Shaping a minibinder for a Gracilibacillus HPr protein

The target is a Gracilibacillus protein of the phosphotransferase system HPr family, with this sequence: MKEFKSKTITLNKKLSINEVLSIHLYEKIYSGNIYLLHNHELINTKHLPDLVTFSLLVEEETEIKCVVEGPNPEEALEEVASRMQTTVLDQAL

The starting design is a helical minibinder of 87 residues: MSEFEEFILELFEWMKEDFAEFKRLVRKYKETGSPRVKREVDRYALSLRKIVIAYGVLEAQVGKRQPTRDELLRMYAEAMRIYKEVN

Its first two helices lie across a largely nonpolar target surface. On the first, Phe4, Phe7, Leu11 and Trp14 cover a strip running from the target's Ile17 and Leu21 to Leu48 and Pro49, while Glu10 reaches the target's His24 and Lys28. The second lies against the target's Pro49, Val52, Thr53 and Ile17, with binder Lys50 forming a salt bridge to target Asp50.

All structures and outcomes here are computed, so each statement about binding is a prediction from a modeled interface, not a measurement. Each step alters the binder and is compared with the reference, the best design so far.

What does Ser47 to Arg do in the second helix? It is predicted to strengthen binding, and becomes the reference. Both side chains only graze the target's His47, so the contacts do not explain the gain.

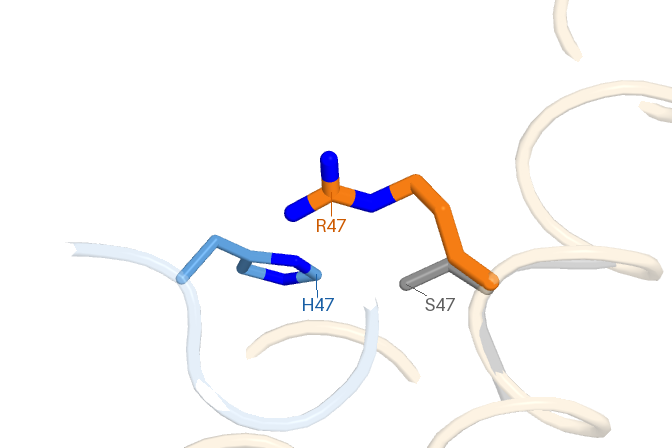
Ser47 to Arg beside target His47, with the old side chain gray, the new one orange and target residues blue. Only one of the repeated predictions is pictured each time, with dashes for its possible hydrogen bonds; some don't hold up in repeat predictions, and the text doesn't count them.

How do Phe4 to Tyr, Glu6 to Ile, Trp14 to Glu and Gln61 to Met fare together? They are predicted to strengthen binding, and all are carried forward. Tyr4 keeps its ring against the target's Leu21 and adds a hydrogen bond to Asn18. Glu14 replaces packing on target His47 with a hydrogen bond, still touching Pro49. Met61 offers target Ile17 a greasier partner, and position 6 stays off the interface. The hydrogen bonds plausibly help, but no change is tested alone.

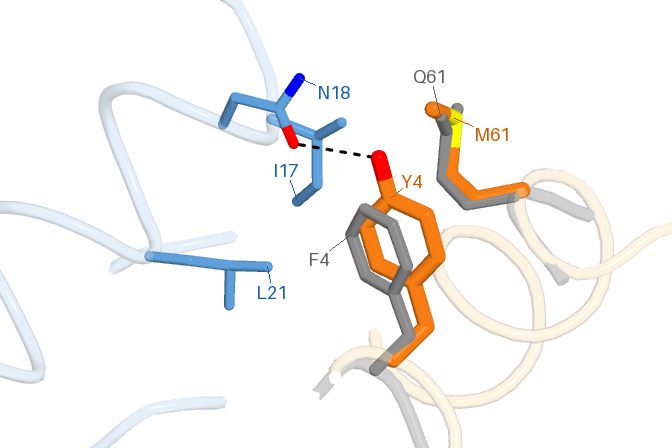
Phe4 to Tyr and Gln61 to Met, with target Ile17, Asn18 and Leu21.

What about Tyr4 to Ile with Lys50 to Leu? Predicted binding is about unchanged, so the reference stays. Ile4 loses the bond to target Asn18 and hardly reaches Leu21, while Leu50 gives up the salt bridge and rests on target Thr53 and Leu57. The binder shifts, bringing its Phe7 and Leu11 onto target Val52. New nonpolar packing may offset the lost contacts.

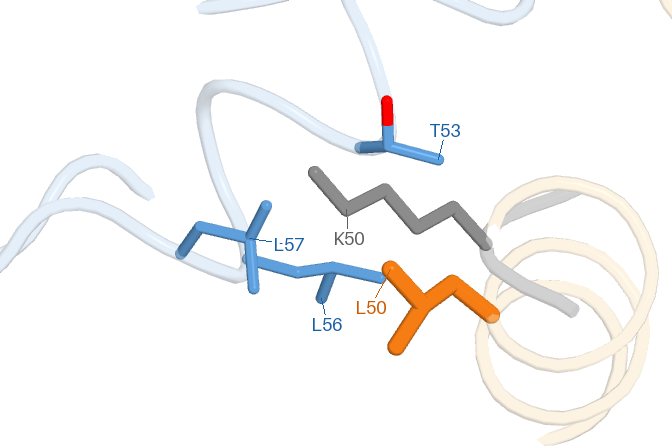
Lys50 to Leu near target Thr53, Leu56 and Leu57, with the old binder overlaid on the new pose.

What follows from Tyr4 to Leu, Leu9 to Pro, Asp18 to Tyr and Met61 to Glu? The set is predicted to weaken binding greatly and is dropped. Leu4 still meets target Leu21 but cannot hydrogen-bond to Asn18, and Glu61 puts a charge against nonpolar Ile17. Binder positions 9 and 18 make no steady target contact, though proline could disrupt the first helix.

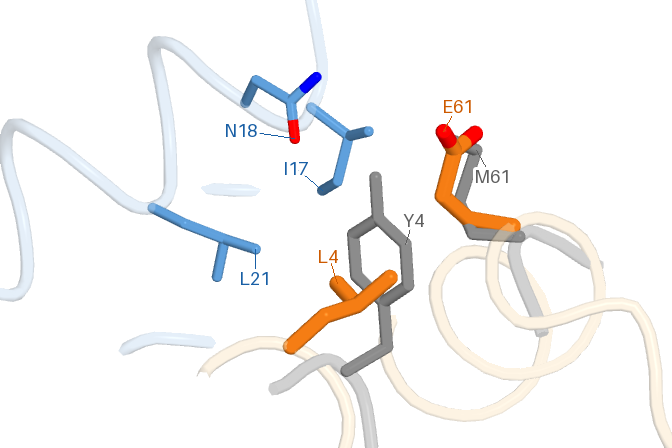
Tyr4 to Leu and Met61 to Glu, with target Ile17, Asn18 and Leu21.

And Glu3 to His, Tyr4 to Trp, Glu14 to Ala and Ile51 to Leu? These are predicted to weaken binding sharply, and none is kept. Trp4 spreads over target Ile17, Asn18 and Leu21 without the hydrogen bond, and Ala14 loses touch with His47 and Pro49. His3 merely brushes target Leu25, while Leu51 stays on Pro49. The extra aromatic bulk seems not to repay the lost contacts.

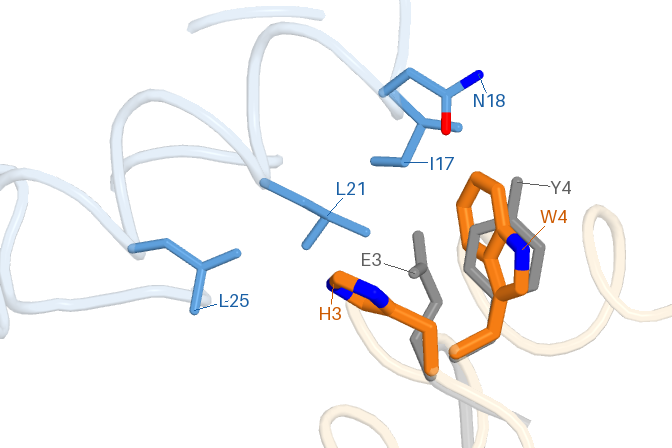
Tyr4 to Trp and Glu3 to His, with target Ile17, Asn18, Leu21 and Leu25.

Does Phe19 to Leu, in the first helix, matter? It leaves predicted binding essentially level and is not adopted. Neither side chain has a steady target contact, which probably explains the indifference.

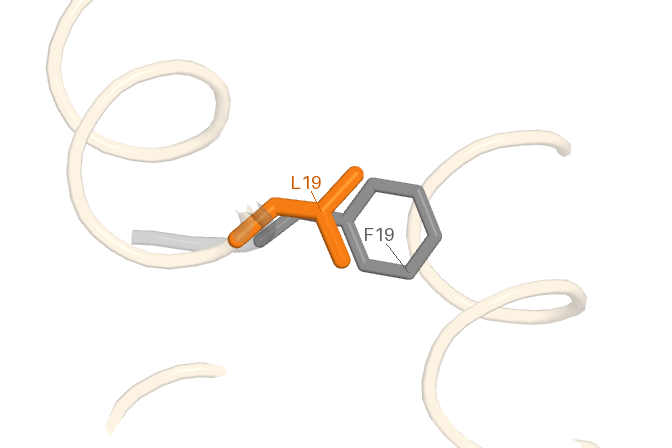
Phe19 to Leu, with no target residue near enough to draw.

How does the design take Tyr4 to Lys, Glu14 to Asp, Lys50 to Met and Ile51 to Met? They are predicted to weaken binding severely and are discarded. No reliable pose emerges, so the new contacts are unknown. The changes remove the ring on target Leu21, shorten the side chain reaching His47, erase the charge paired with Asp50 and reshape a contact with Pro49. Any of these could contribute.

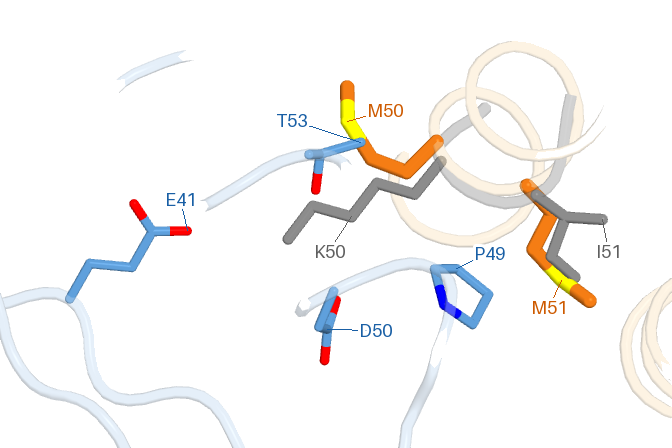
Lys50 to Met and Ile51 to Met, overlaid on the earlier pose, with target Glu41, Pro49, Asp50 and Thr53.

What comes of Phe7 to Val, Leu11 to Trp, Ile53 to Trp and Met61 to Leu? This step is predicted to weaken binding heavily, so the reference holds. The binder cannot be placed with confidence. Valine may leave a gap where Phe7 covered target Leu21, His24, Leu25 and Leu48, while the tryptophans may crowd Pro49 and Thr53. Leucine is a milder swap beside target Ile17.

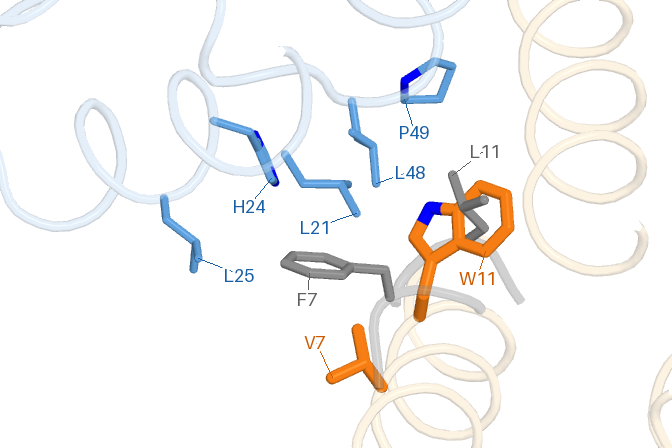
Phe7 to Val and Leu11 to Trp, overlaid on the earlier pose, with target Leu21, His24, Leu25, Leu48 and Pro49.

Where do Leu11 to Arg and Val57 to Ala lead? The pair is predicted to weaken binding markedly and is set aside, with no dependable pose. Arginine would bring a charge to the nonpolar spot on target Leu48 and Pro49, and alanine would offer Ile17 and Val52 less surface than valine did.

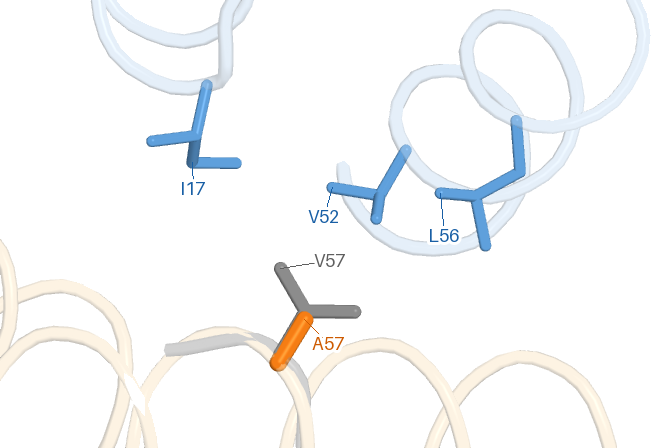
Val57 to Ala, overlaid on the earlier pose, with target Ile17, Val52 and Leu56.

What is the effect of Ala60 to Gly in the second helix? Predicted binding stays about the same, as does the reference. Glycine generally favors helices less than alanine, but neither residue steadily touches the target here.

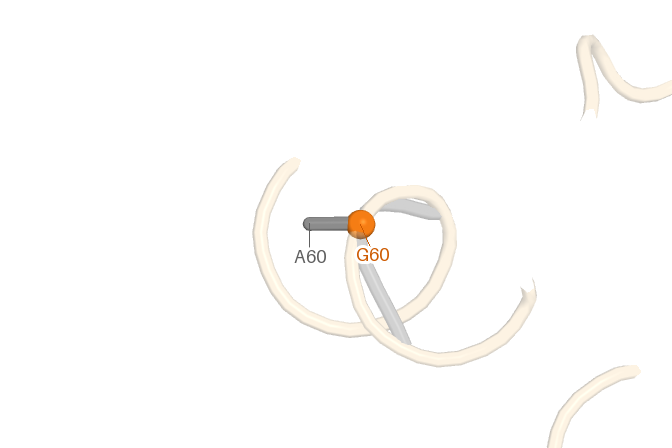
Ala60 to Gly, with no target residue close enough to show.

What happens with Leu11 to Phe, Glu14 to Gln, Ile51 to Arg and Ala54 to Asp? Together they are predicted to weaken binding drastically, and are left behind. The pose is uncertain, but Arg51 and Asp54 would put charges where nonpolar side chains met target Pro49 and Val52, a likely cost. Phe11 also adds bulk by target Leu48, and Gln14 removes the charge beside His47.

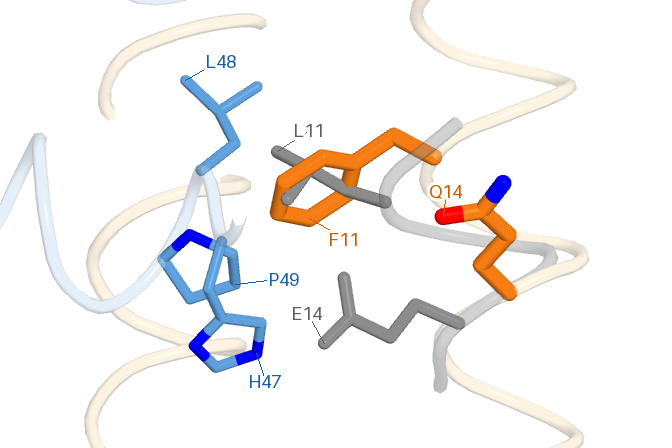
Glu14 to Gln and Leu11 to Phe, overlaid on the earlier pose, with target His47, Leu48 and Pro49.

How does Ala54 to Ile fare alone? It is predicted to weaken binding greatly and is not kept. Alanine's methyl group sits against target Val52, whereas isoleucine yields no trustworthy pose. Since the replacement is also nonpolar, size is the likely problem: the second helix seems to lie too close to admit a branched side chain.

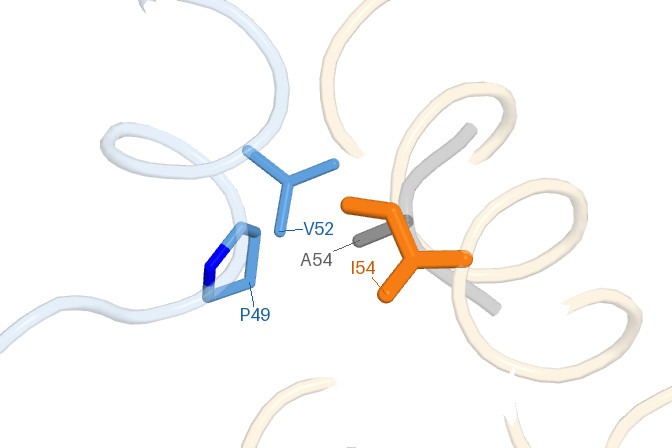
Ala54 to Ile, with target Pro49 and Val52.

What about Ile53 to Glu and Met61 to Thr, both in the second helix? They are predicted to weaken binding by a wide margin, leaving the reference in place. Packing on target Thr53 and Ile17, respectively, dwindles to a light touch, suggesting that these more polar side chains cover those surfaces poorly.

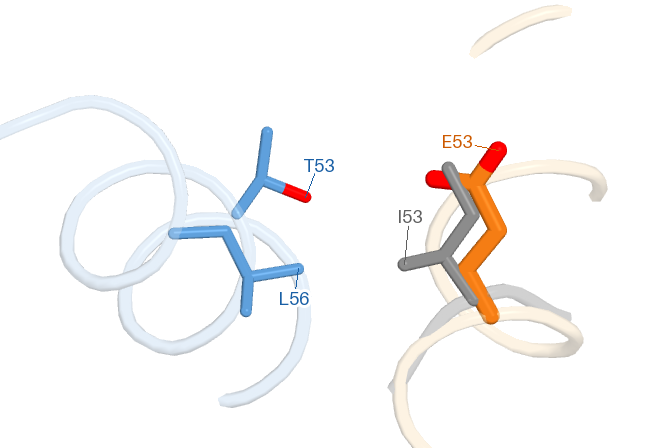
Ile53 to Glu, with target Thr53 and Leu56.

What do Phe7 to Tyr, Asp42 to Lys, Arg47 to Ser and Ala77 to Ser bring? This combination is predicted to weaken binding and is dropped. Tyr7 keeps phenylalanine's partners, but binder Glu10 loses its hydrogen bond to target His24, and binder Leu11 and Leu58 slip off Leu48 and Leu21. Positions 42 and 77 lie off the interface. Ser47 no longer grazes target His47 and undoes an earlier gain, so tyrosine need not be responsible.

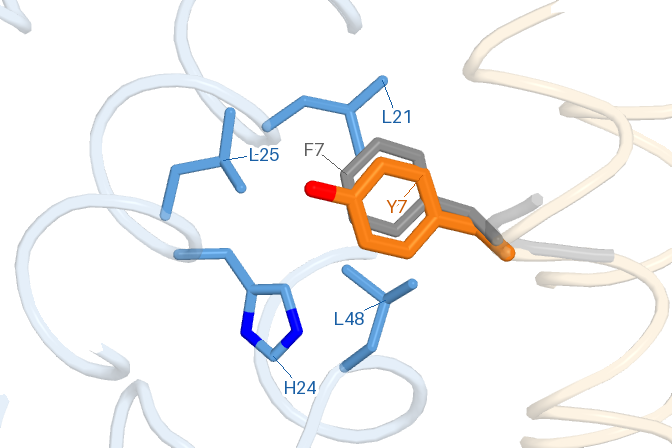
Phe7 to Tyr, with target Leu21, His24, Leu25 and Leu48.

How do Glu3 to Ile and Phe7 to His fare in the first helix? The pair is predicted to strengthen binding and becomes the reference. Ile3 lightly touches target Leu21 and Leu25, which glutamate did not. His7 keeps Leu21 and Leu48 but leaves His24 and Leu25. Binder Glu10, Leu11 and Glu14 also shed contacts, so the gain is hard to explain, though removing a charge near the target's leucines may help.

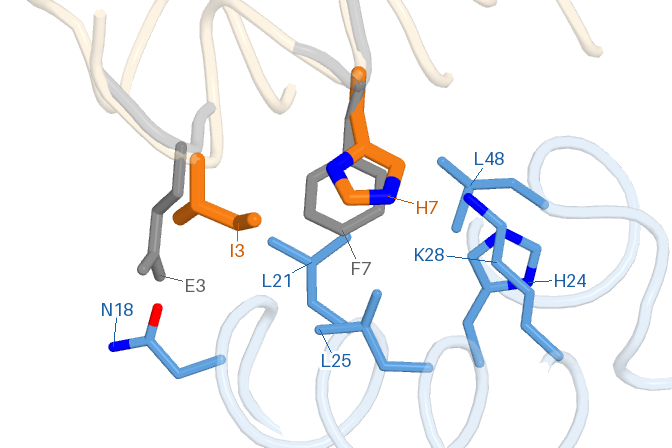
Phe7 to His and Glu3 to Ile, with target Asn18, Leu21, His24, Leu25, Lys28 and Leu48.

What results from Tyr4 to Leu with Glu14 to Asp? The two are predicted to weaken binding strongly, and neither is kept. Leu4 scarcely reaches target Leu21, the shorter Asp14 only brushes Pro49, and the hydrogen bonds to Asn18 and His47 disappear. Binder Glu10 regains its bond to target His24, apparently without making up the loss.

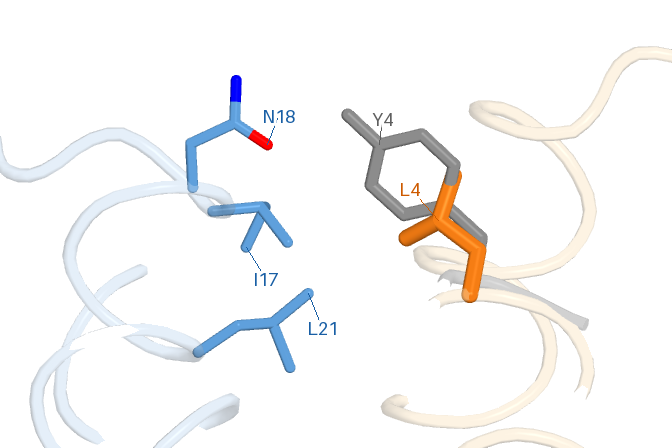
Tyr4 to Leu, with target Ile17, Asn18 and Leu21.

The best design overall carries Glu3 to Ile, Phe4 to Tyr, Glu6 to Ile, Phe7 to His, Trp14 to Glu, Ser47 to Arg and Gln61 to Met. It has a confidently modeled interface and is predicted to bind far more strongly than the start: MSIYEIHILELFEEMKEDFAEFKRLVRKYKETGSPRVKREVDRYALRLRKIVIAYGVLEAMVGKRQPTRDELLRMYAEAMRIYKEVN

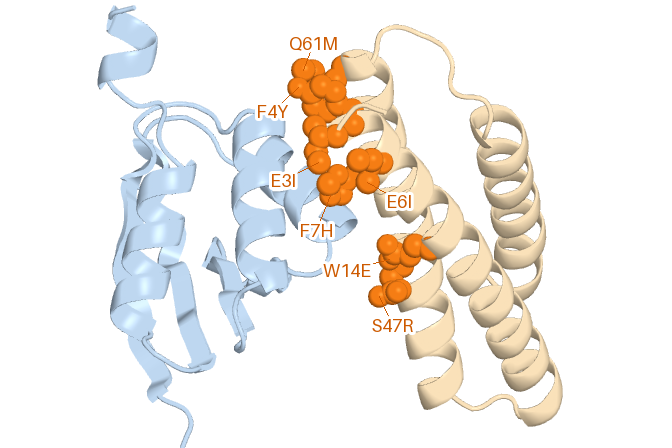
The final complex, with the target pale blue, the binder pale orange and side chains that differ from the start as orange spheres.

What does this target want from a binder? The predictions favor a snug nonpolar center: binder Leu11 and Ile51 on target Pro49, Ile53 on Thr53, a small Ala54 against Pro49 and Val52, and Val57, Leu58 and Met61 around Ile17. A ring at binder position 7 covers target Leu21 and Leu48, with histidine favored when accompanied by Ile3.

Around that center they favor polar side chains with enough reach: binder Tyr4 to target Asn18, Glu14 to His47, Glu10 to Lys28 and Lys50 to Asp50, plus the unexplained Arg47. Tyr4 and Lys50 are not indispensable, since a shifted pose does about as well without them.

The predictions argue against bulk at position 54 and, less directly because those changes come in groups, against charges in the nonpolar center, shorter side chains at position 14 and proline within the first helix.